**Designing an antibody Fv against an HMA domain-containing protein from Kriegella**

Target, HMA domain-containing protein from Kriegella: MVEVYRTNIRDERQADFLVKRLQEKYPTYKINFDLEDCDNILRVEGKELSAQTEHICGILEDFGFKAIILEDIPNEVSNGIE

Starting antibody, VH and VL: VH: EVQLVESGGGLVQPGGSLRLSCVASGFTFSKYSMNWVRQAPGKGLEWLSYISRRGGTTYYADSVKGRFTISRDNAKNSMYLQMNSLRAEDTAVYYCVRDIVLLSDDPDDYDFQSWGQGTLVTVSS VL: DIVMTQSPLSLPVTPGEPASISCRSSQSFPSPMDKLLDWYLQKPGQSPQLLIYLLSYRASGVPDRFSGSGSGTDFTLKISRVEAEDVGVYYCMQGQEGRTFGQGTRLEIK

Structure prediction before any mutation:
Amino acid sequence: MVEVYRTNIRDERQADFLVKRLQEKYPTYKINFDLEDCDNILRVEGKELSAQTEHICGILEDFGFKAIILEDIPNEVSNGIE
Amino acid sequence: EVQLVESGGGLVQPGGSLRLSCVASGFTFSKYSMNWVRQAPGKGLEWLSYISRRGGTTYYADSVKGRFTISRDNAKNSMYLQMNSLRAEDTAVYYCVRDIVLLSDDPDDYDFQSWGQGTLVTVSS
Amino acid sequence: DIVMTQSPLSLPVTPGEPASISCRSSQSFPSPMDKLLDWYLQKPGQSPQLLIYLLSYRASGVPDRFSGSGSGTDFTLKISRVEAEDVGVYYCMQGQEGRTFGQGTRLEIK
């Protein structure tokens, strides 16, 4: 399961530090940032992740940052345009 | 061997422009965020600018914000600093600096920072 | 901008004796963000080199006689036994909001 968060983290060293702290609390999760994205994306992959969303956001807030989970966009397939 | 080679320094008049280059070799350039740091003659270090691994995020020190622009071209293993509206206070040696990668399971990643030799910029009438 | 103030600015040391360099920030950083503090050494005629990152982690190849500590606004680099090769200028750098160096501490052998 993968959850994606918009954040206000803007420096790779801050991101590396936060991943280390998150990984200590969630040793089995795969955690990374993508600061090339304009939303400064935090990506988290693991089991029972929906139950951890509020705690993950709370951890970032305790460090003085913000994280907002990004909602999935339904994939609507349409036929070609005539 | 990891190498960072700065170039493009020289003498320029106040209000002028220069473009510095940093050419990287010996490592996968696109895996590292990069910085420019300067040192005025006989003075300490001043961090100037940061650029993320693919160039999507940049930051500047207040002293250069609006006048300097950092950029990179990963296909050419190169980073640049465009310096406009130069002032006498910008006289310094300019260093290209590679950040470390703290969270990597790639055995080729290094946990040490690399600095170039520096290139001298002199802003004088 | 955050100001980093080092003391002493000049540090003459007898070889084999300990040395301590202080760095103080103008702004308090809540734990654990106060761990984003680095130390650099610039030896005579050389480019700077990273010594300590994340407050207390030694960079590759840095001897264990170097150690970093601190919290909040007060940070310290210690050298347990100074050697002749340790001569140079030491800088702290905060990485919590932008990046800012201290003014430097010149370590010399007396």

Every structure here was computed, and every verdict on binding came from a predicted interface score, not from a measurement.

What was modelled in round 1 was VH V101N/VL L36F, and the pair appeared to enhance predicted binding to the target by a large margin. Residues are counted sequentially along each chain, which puts VH 101 in CDR-H3 and VL 36 in CDR-L1. In the starting model neither side chain could be placed reliably against the target. Afterwards VL F36 lay against target R13, Q14 and F17, while VH N101 only grazed target D16. The broad aromatic ring may have given the light chain a better hold on that surface, but the two mutations came together and neither can take the credit alone. Both were carried forward.

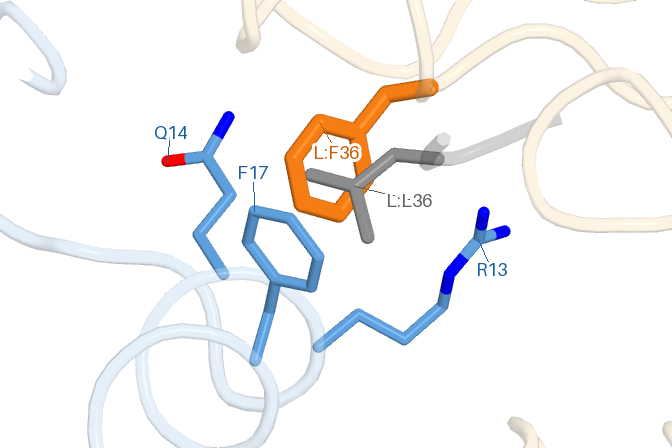
VL L36F, with the old side chain in gray, the new one in orange and target residues R13, Q14 and F17 in blue. Each close-up shows one of several predicted models, with close polar atoms joined by dashes; the text follows the consensus of the predictions, so the two can differ.

VL D38N, when placed in the incumbent, shifted predicted binding strongly in the unfavorable direction. D38 sits in CDR-L1, where its negative charge formed a salt bridge with target R13. N38 kept no lasting contact with the target. On the heavy chain, Y50 and Y59 picked up new hydrogen bonds to target E12 and the backbone of R10, but Y59 gave up its bond to target D11. Asparagine is close to aspartate in size but has no charge, so the lost salt bridge is the likely reason. The incumbent stayed as it was.

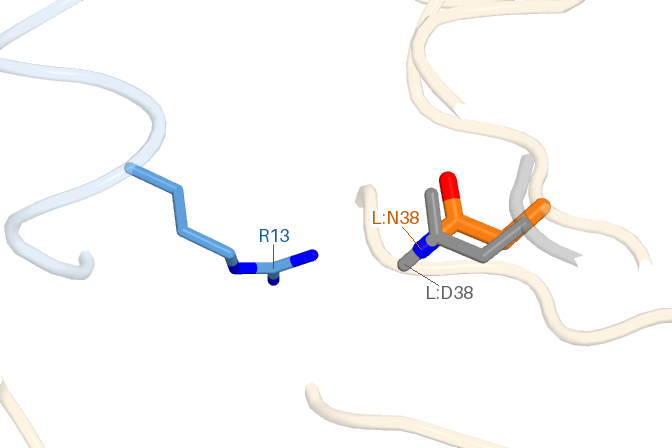
VL D38N beside target residue R13.

The modelled complex of round 3 suggested that VL F36Y, versus the incumbent, loosened binding to the target. F36 had packed on target R13, Q14 and F17; Y36 kept Q14 and F17, left R13 and reached target F65. Away from the mutation, the backbones of VH R53 and VH L102 lost hydrogen bonds to target E12 and K20, and VH D99 came close to target D11, which is also negative. These changes in the heavy chain may have cost more than the tyrosine itself did. The mutation was dropped.

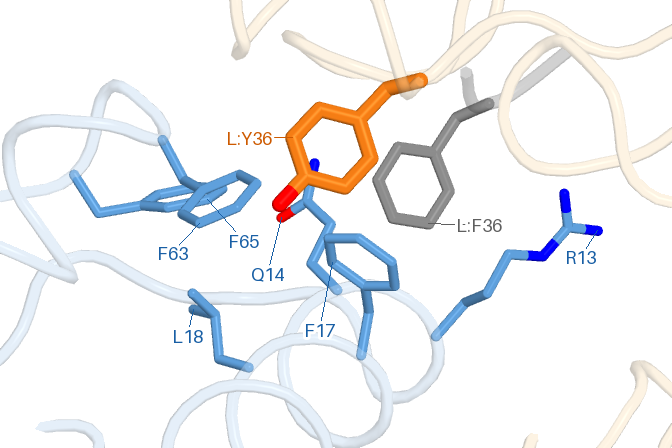
VL F36Y with target residues R13, Q14, F17, L18, F63 and F65.

Round 4 put VL D38L/VL R99W into the incumbent and rendered the binder much less sticky toward the target, by prediction. Before the change, D38 in CDR-L1 paired with target R13, and R99 in CDR-L3 paired with target D11, although R99 also lay near the like-charged R13. The model could not settle either replacement against the target. Leucine and tryptophan are both uncharged, so two salt bridges probably went at once; how much each loss cost cannot be separated. The incumbent was kept.

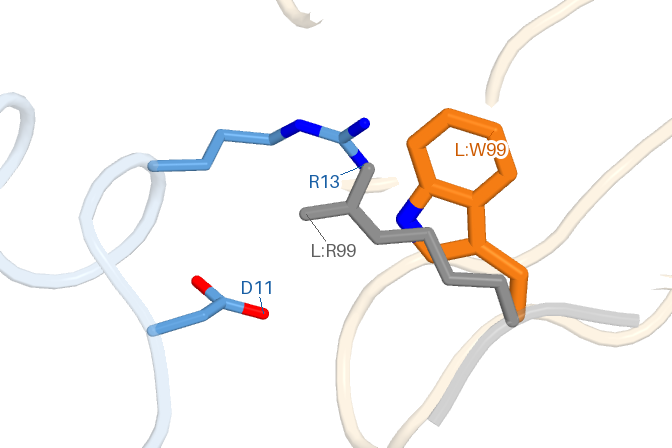
VL R99W with target residues D11 and R13.

Round 5, substitution set VH G56H/VL Q96Y; predicted standing against the incumbent: far below it. G56 is in CDR-H2, and its backbone hydrogen-bonded to target E36. H56 kept that bond and added a side-chain hydrogen bond and packing on the same glutamate. In CDR-L3, Y96 preserved the backbone hydrogen bond that Q96 had made to target Q14. The local contacts therefore do not explain the drop. Other CDR-H2 contacts did disappear, among them Y50 packing on target D11 and the Y59 hydrogen bond to D11, perhaps because the bulkier side chains disturbed the fit. Neither mutation was carried forward.

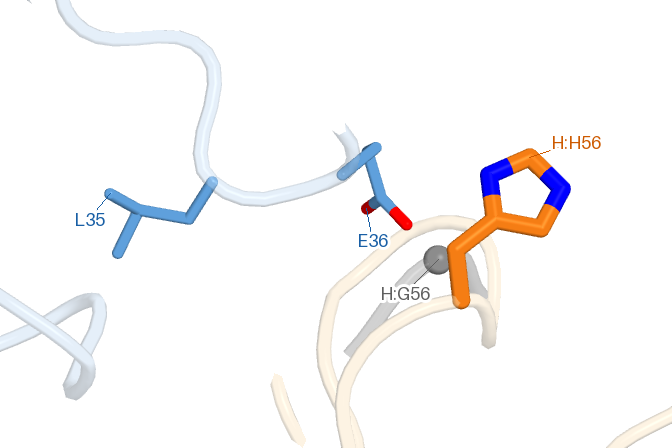
VH G56H with target residues L35 and E36.

Variant VL M93G, scored against the target: a predicted loss in affinity. M93, in CDR-L3, had made only a slight contact with target R13, and G93 made none that lasted. VH Y50 also stopped packing on target D11, while VL R99 moved out of the neighborhood of the like-charged R13. Glycine has no side chain to fill the space methionine occupied, which may have let the surrounding contacts slip. The incumbent held its place.

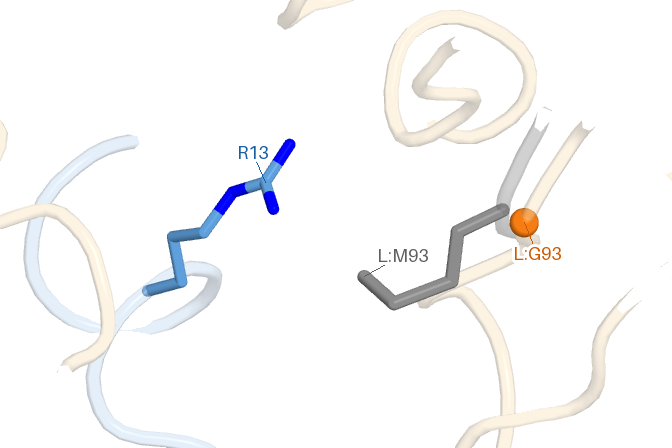
VL M93G beside target residue R13.

What was modelled in round 7 was VH L102N/VL R99Y, and it appeared to impair predicted binding severely. L102, in CDR-H3, packed on target D16 while its backbone hydrogen-bonded to D16 and K20. R99 again supplied the salt bridge to target D11. Neither N102 nor Y99 was positioned dependably in the new model. Swapping a greasy side chain for a polar one, and a charged one for a neutral one, plausibly weakened both chains' grip, but the round does not divide the blame. The pair was rejected.

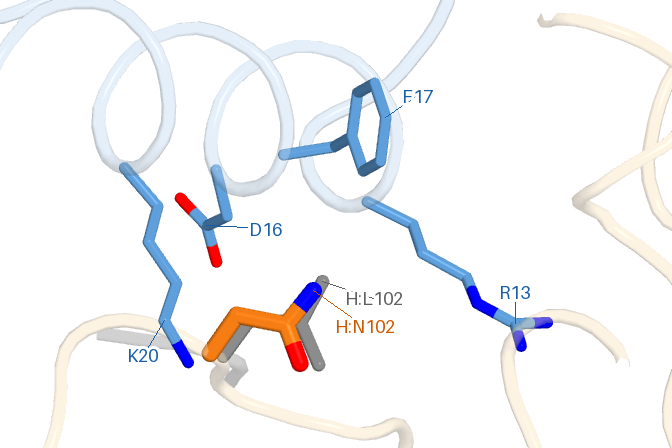
VH L102N with target residues R13, D16, F17 and K20.

VH T57S/VL D38N, when placed in the incumbent, moved predicted binding far in the unfavorable direction. T57, in CDR-H2, packed on target R10, and its side chain hydrogen-bonded to the backbone of target L35. D38 held its salt bridge with target R13. Neither new residue had a trustworthy placement. The loss of charge at VL 38 is the likelier culprit, since D38N had already done badly by itself, whereas serine keeps threonine's hydroxyl and drops only a methyl group. The effect of T57S alone stayed unknown, and the incumbent was unchanged.

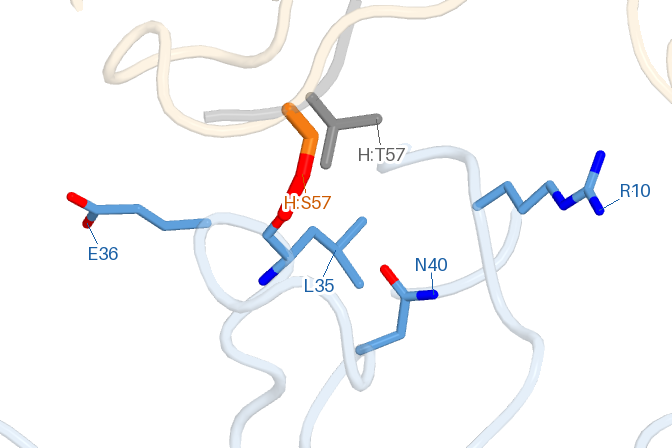
VH T57S with target residues R10, L35, E36 and N40.

The modelled complex of round 9 suggested that VH Y59E/VL R99P, versus the incumbent, greatly loosened binding to the target. Y59, in CDR-H2, had hydrogen-bonded to target D11, the same acid that VL R99 met with a salt bridge. The model gave no dependable position for E59 or P99. Glutamate would bring a negative charge toward an already negative residue, and proline removes a positive one, so both changes plausibly left D11 poorly matched. They were not tested apart, and neither was kept.

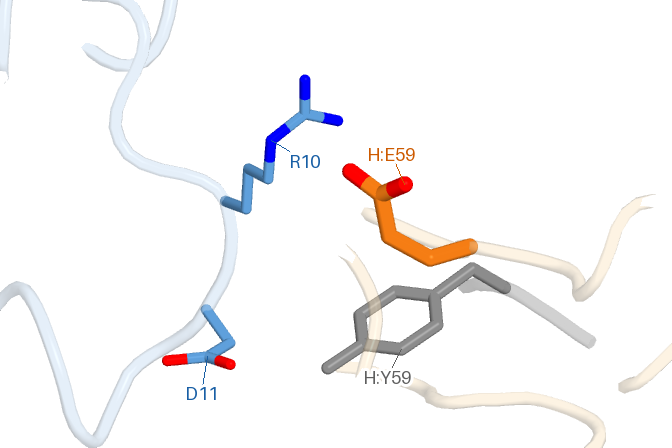
VH Y59E with target residues R10 and D11.

Round 10 tried VL R99N alone, which rendered the binder less sticky toward the target, by prediction. The salt bridge between R99 and target D11 was gone, and N99 found no durable contact to replace it. The move also took the positive charge away from nearby target R13, which might have been expected to help. In CDR-H2, Y59 exchanged its hydrogen bond to target D11 for one to the backbone of R10, and S52 no longer packed on target E12. The missing charge pair with D11 probably outweighed the relief near R13. R99 remained in the incumbent.

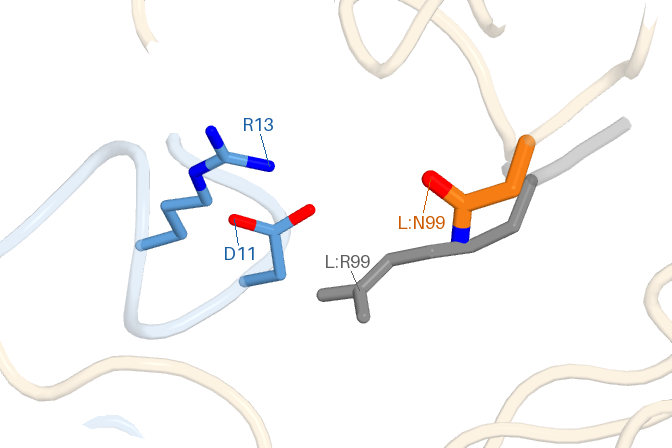
VL R99N with target residues D11 and R13.

Round 11, single substitution VH L102V; predicted standing against the incumbent: below it. V102 still packed on target D16, but the backbone hydrogen bonds from this position to D16 and K20 were lost. VH D99 gained packing on target R13, while VL F36 and VL M33 gave up packing on R13 and Q14 respectively. Valine is hydrophobic like leucine but shorter, so reduced reach is a reasonable explanation. The leucine was retained.

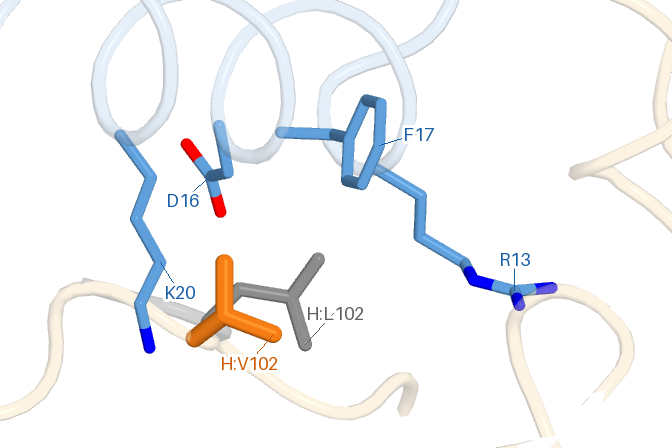
VH L102V with target residues R13, D16, F17 and K20.

Variant VH L102D/VL R99Y, scored against the target: a large predicted loss in affinity. D102 formed a new salt bridge with target K20, but the packing on target D16 and the backbone hydrogen bonds disappeared. Y99 only brushed target D11 and R13, where R99 had held D11 by charge. Placing an acid near D16 may have cancelled much of what the K20 pairing offered, though the simultaneous loss of R99 clouds the reading. The incumbent carried on unaltered.

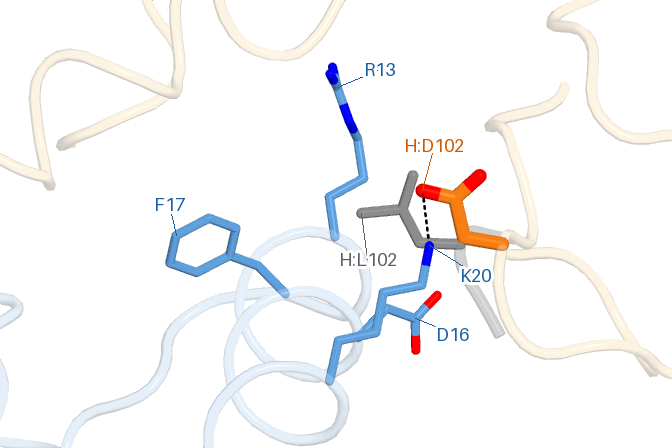
VH L102D with target residues R13, D16, F17 and K20.

What was modelled in round 13 was VH L102F/VL S31N, and it appeared to leave predicted binding about where it was. F102 spread its packing over target R13, D16 and F17, and its backbone kept a hydrogen bond to K20. In CDR-L1, N31 touched target D62 as lightly as S31 had. Nearby, VL P30 and VL D34 gained packing, while VL M33 lost some and the backbone of VH T58 let go of target R10. The larger ring's added contact was probably offset by these losses. The incumbent was not replaced.

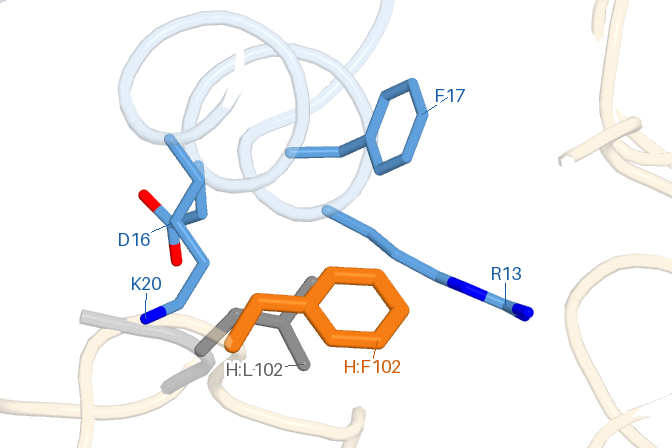
VH L102F with target residues R13, D16, F17 and K20.

VH T58S, when placed in the incumbent, shifted predicted binding favorably. T58 is in CDR-H2, and its backbone had hydrogen-bonded to target R10. S58 showed no sustained contact with the target in this round's model. Serine is slightly smaller than threonine and keeps the hydroxyl, but the contacts give no reason for the gain. S58 was carried forward into a new incumbent.

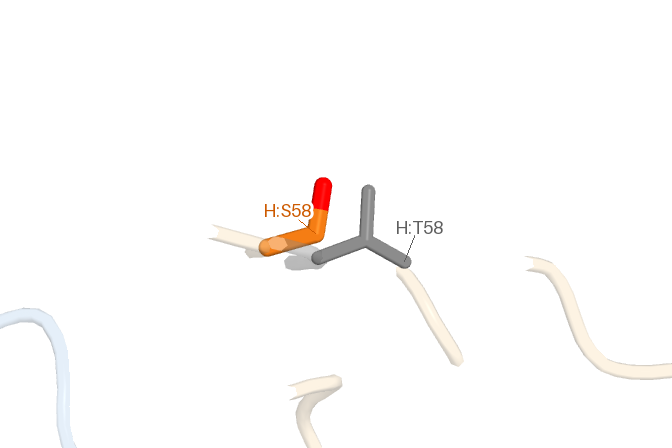
VH T58S, where no target residue is close enough to be drawn.

The modelled complex of round 15 suggested that VH T57L/VH I100Y, versus the incumbent, loosened binding to the target. T57 had packed on target R10 and L35 and hydrogen-bonded to L35 and N40; L57 kept only the packing on R10. In CDR-H3, Y100 stayed packed on target R13 and added a hydrogen bond to it, but neighboring D99 lost its salt bridge with the same arginine. Leucine cannot make threonine's side-chain hydrogen bonds, which probably contributed, although the change at position 100 was not tested separately. Both mutations were left out.

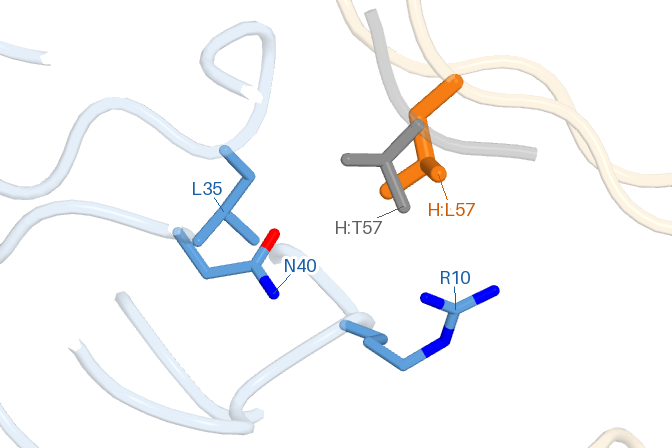
VH T57L with target residues R10, L35 and N40.

Round 16 placed VL F36L in the incumbent and rendered the binder less sticky toward the target, by prediction. This restored the starting residue at VL 36. L36 still packed on target Q14 and F17 but no longer on R13. VL P32 and VL M33 gained packing on target R21 and F17, while VH R54 lost a salt bridge with target D34. Leucine is smaller than phenylalanine and has no aromatic ring, so it probably covered this patch less well. F36 stayed.

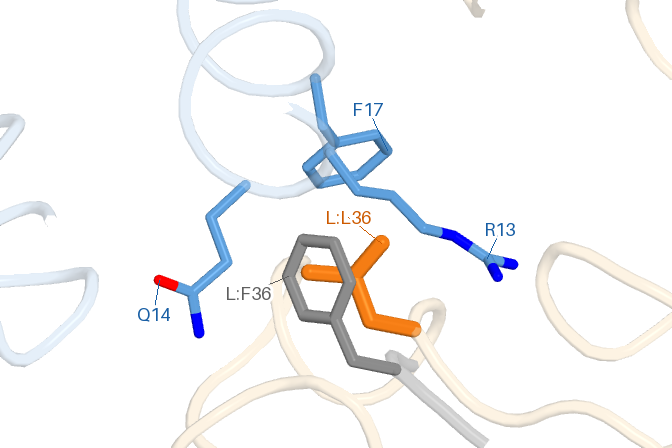
VL F36L with target residues R13, Q14 and F17.

Round 17, substitution set VH S33R/VH Y50L; predicted standing against the incumbent: far below it. S33, in CDR-H1, had met target E12 only lightly. Y50, in CDR-H2, packed on target D11 and used its side chain to hydrogen-bond to the backbone of E12. Neither replacement was firmly placed. Leucine has no hydroxyl with which to keep that bond, a likely part of the loss, but the bulky arginine next to it may have mattered as well. The incumbent stood.

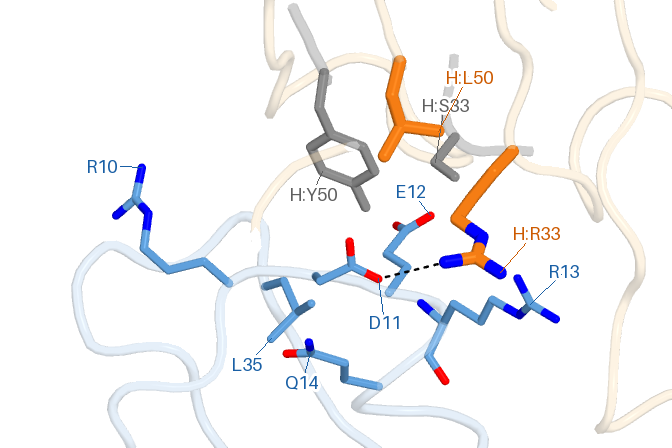
VH S33R and VH Y50L with target residues D11, E12, R13, Q14, R10 and L35.

Variant VL F36Y/VL G95F, scored against the target: a predicted gain in affinity. Y36 packed on target Q14, F17, F63 and F65, and its side chain hydrogen-bonded to the backbone of Q14. In CDR-L3, position 95 kept its backbone hydrogen bond to Q14, and the new phenylalanine packed on target R13, the residue Y36 had left. The two aromatic side chains may have shared the surface between them. F36Y had lost ground when tried alone in an earlier incumbent, so the gain cannot be assigned to either mutation. Both were carried forward.

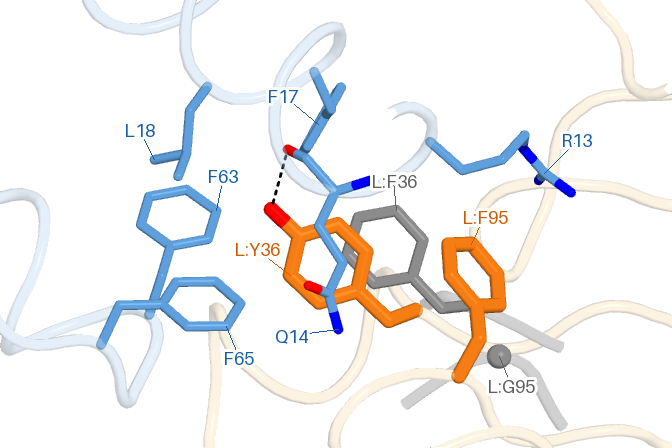
VL F36Y with target residues R13, Q14, F17, L18, F63 and F65, from the round that also carried VL G95F.

The overall best was this last design, with VH V101N and T58S and VL L36Y and G95F relative to the start. It was predicted to bind far better than the starting antibody, with a confidently modelled interface.

Final antibody, VH and VL: VH: EVQLVESGGGLVQPGGSLRLSCVASGFTFSKYSMNWVRQAPGKGLEWLSYISRRGGTSYYADSVKGRFTISRDNAKNSMYLQMNSLRAEDTAVYYCVRDINLLSDDPDDYDFQSWGQGTLVTVSS VL: DIVMTQSPLSLPVTPGEPASISCRSSQSFPSPMDKYLDWYLQKPGQSPQLLIYLLSYRASGVPDRFSGSGSGTDFTLKISRVEAEDVGVYYCMQFQEGRTFGQGTRLEIK

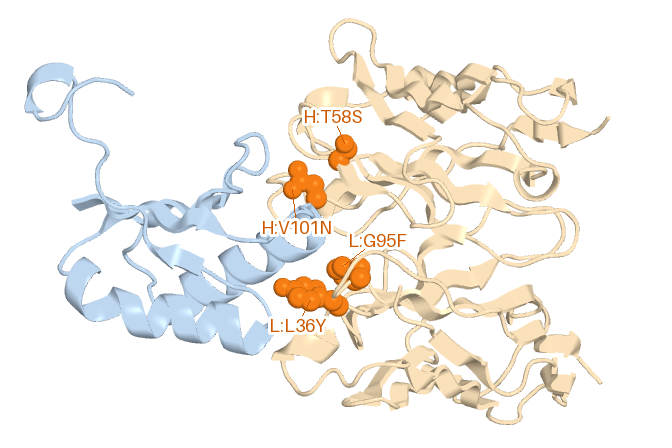
The whole final complex, target in pale blue and binder in pale orange, with the side chains that differ from the start shown as orange spheres.

For this target, the predictions favor a binder that matches charges along the helix from R10 to R21 and covers the greasy patch formed by F17, F63 and F65. On the light chain, position 38 wants an acid facing target R13: asparagine did badly even alone, and leucine failed in company. Position 99 wants a positive charge facing target D11. Asparagine alone was worse there, and tryptophan, tyrosine and proline all appeared in much weaker combinations. Position 36 favors an aromatic side chain. Leucine was worse than phenylalanine, while tyrosine paid off only alongside G95F. Methionine at 93 is better kept than cut to glycine.

On the heavy chain, position 102 wants a sizeable hydrophobic side chain. Valine was worse and phenylalanine, tested with another mutation, about even; asparagine and aspartate came with large losses, but always beside R99Y. T57, Y50 and Y59 supply side-chain hydrogen bonds in the final model, and replacing them looked costly, though only in pairs of mutations. R53 pairs with target E12 and D16, D99 pairs with target R13, and the backbone from R53 to G56 meets target E36, so these are sensible features to preserve. Serine at 58 was favored for reasons the contacts do not show, and the worth of N101 was never isolated. The things to avoid are neutralizing a paired charge, putting a polar residue at VH 102, and assuming that an added local contact, as with G56H, will mean better predicted binding.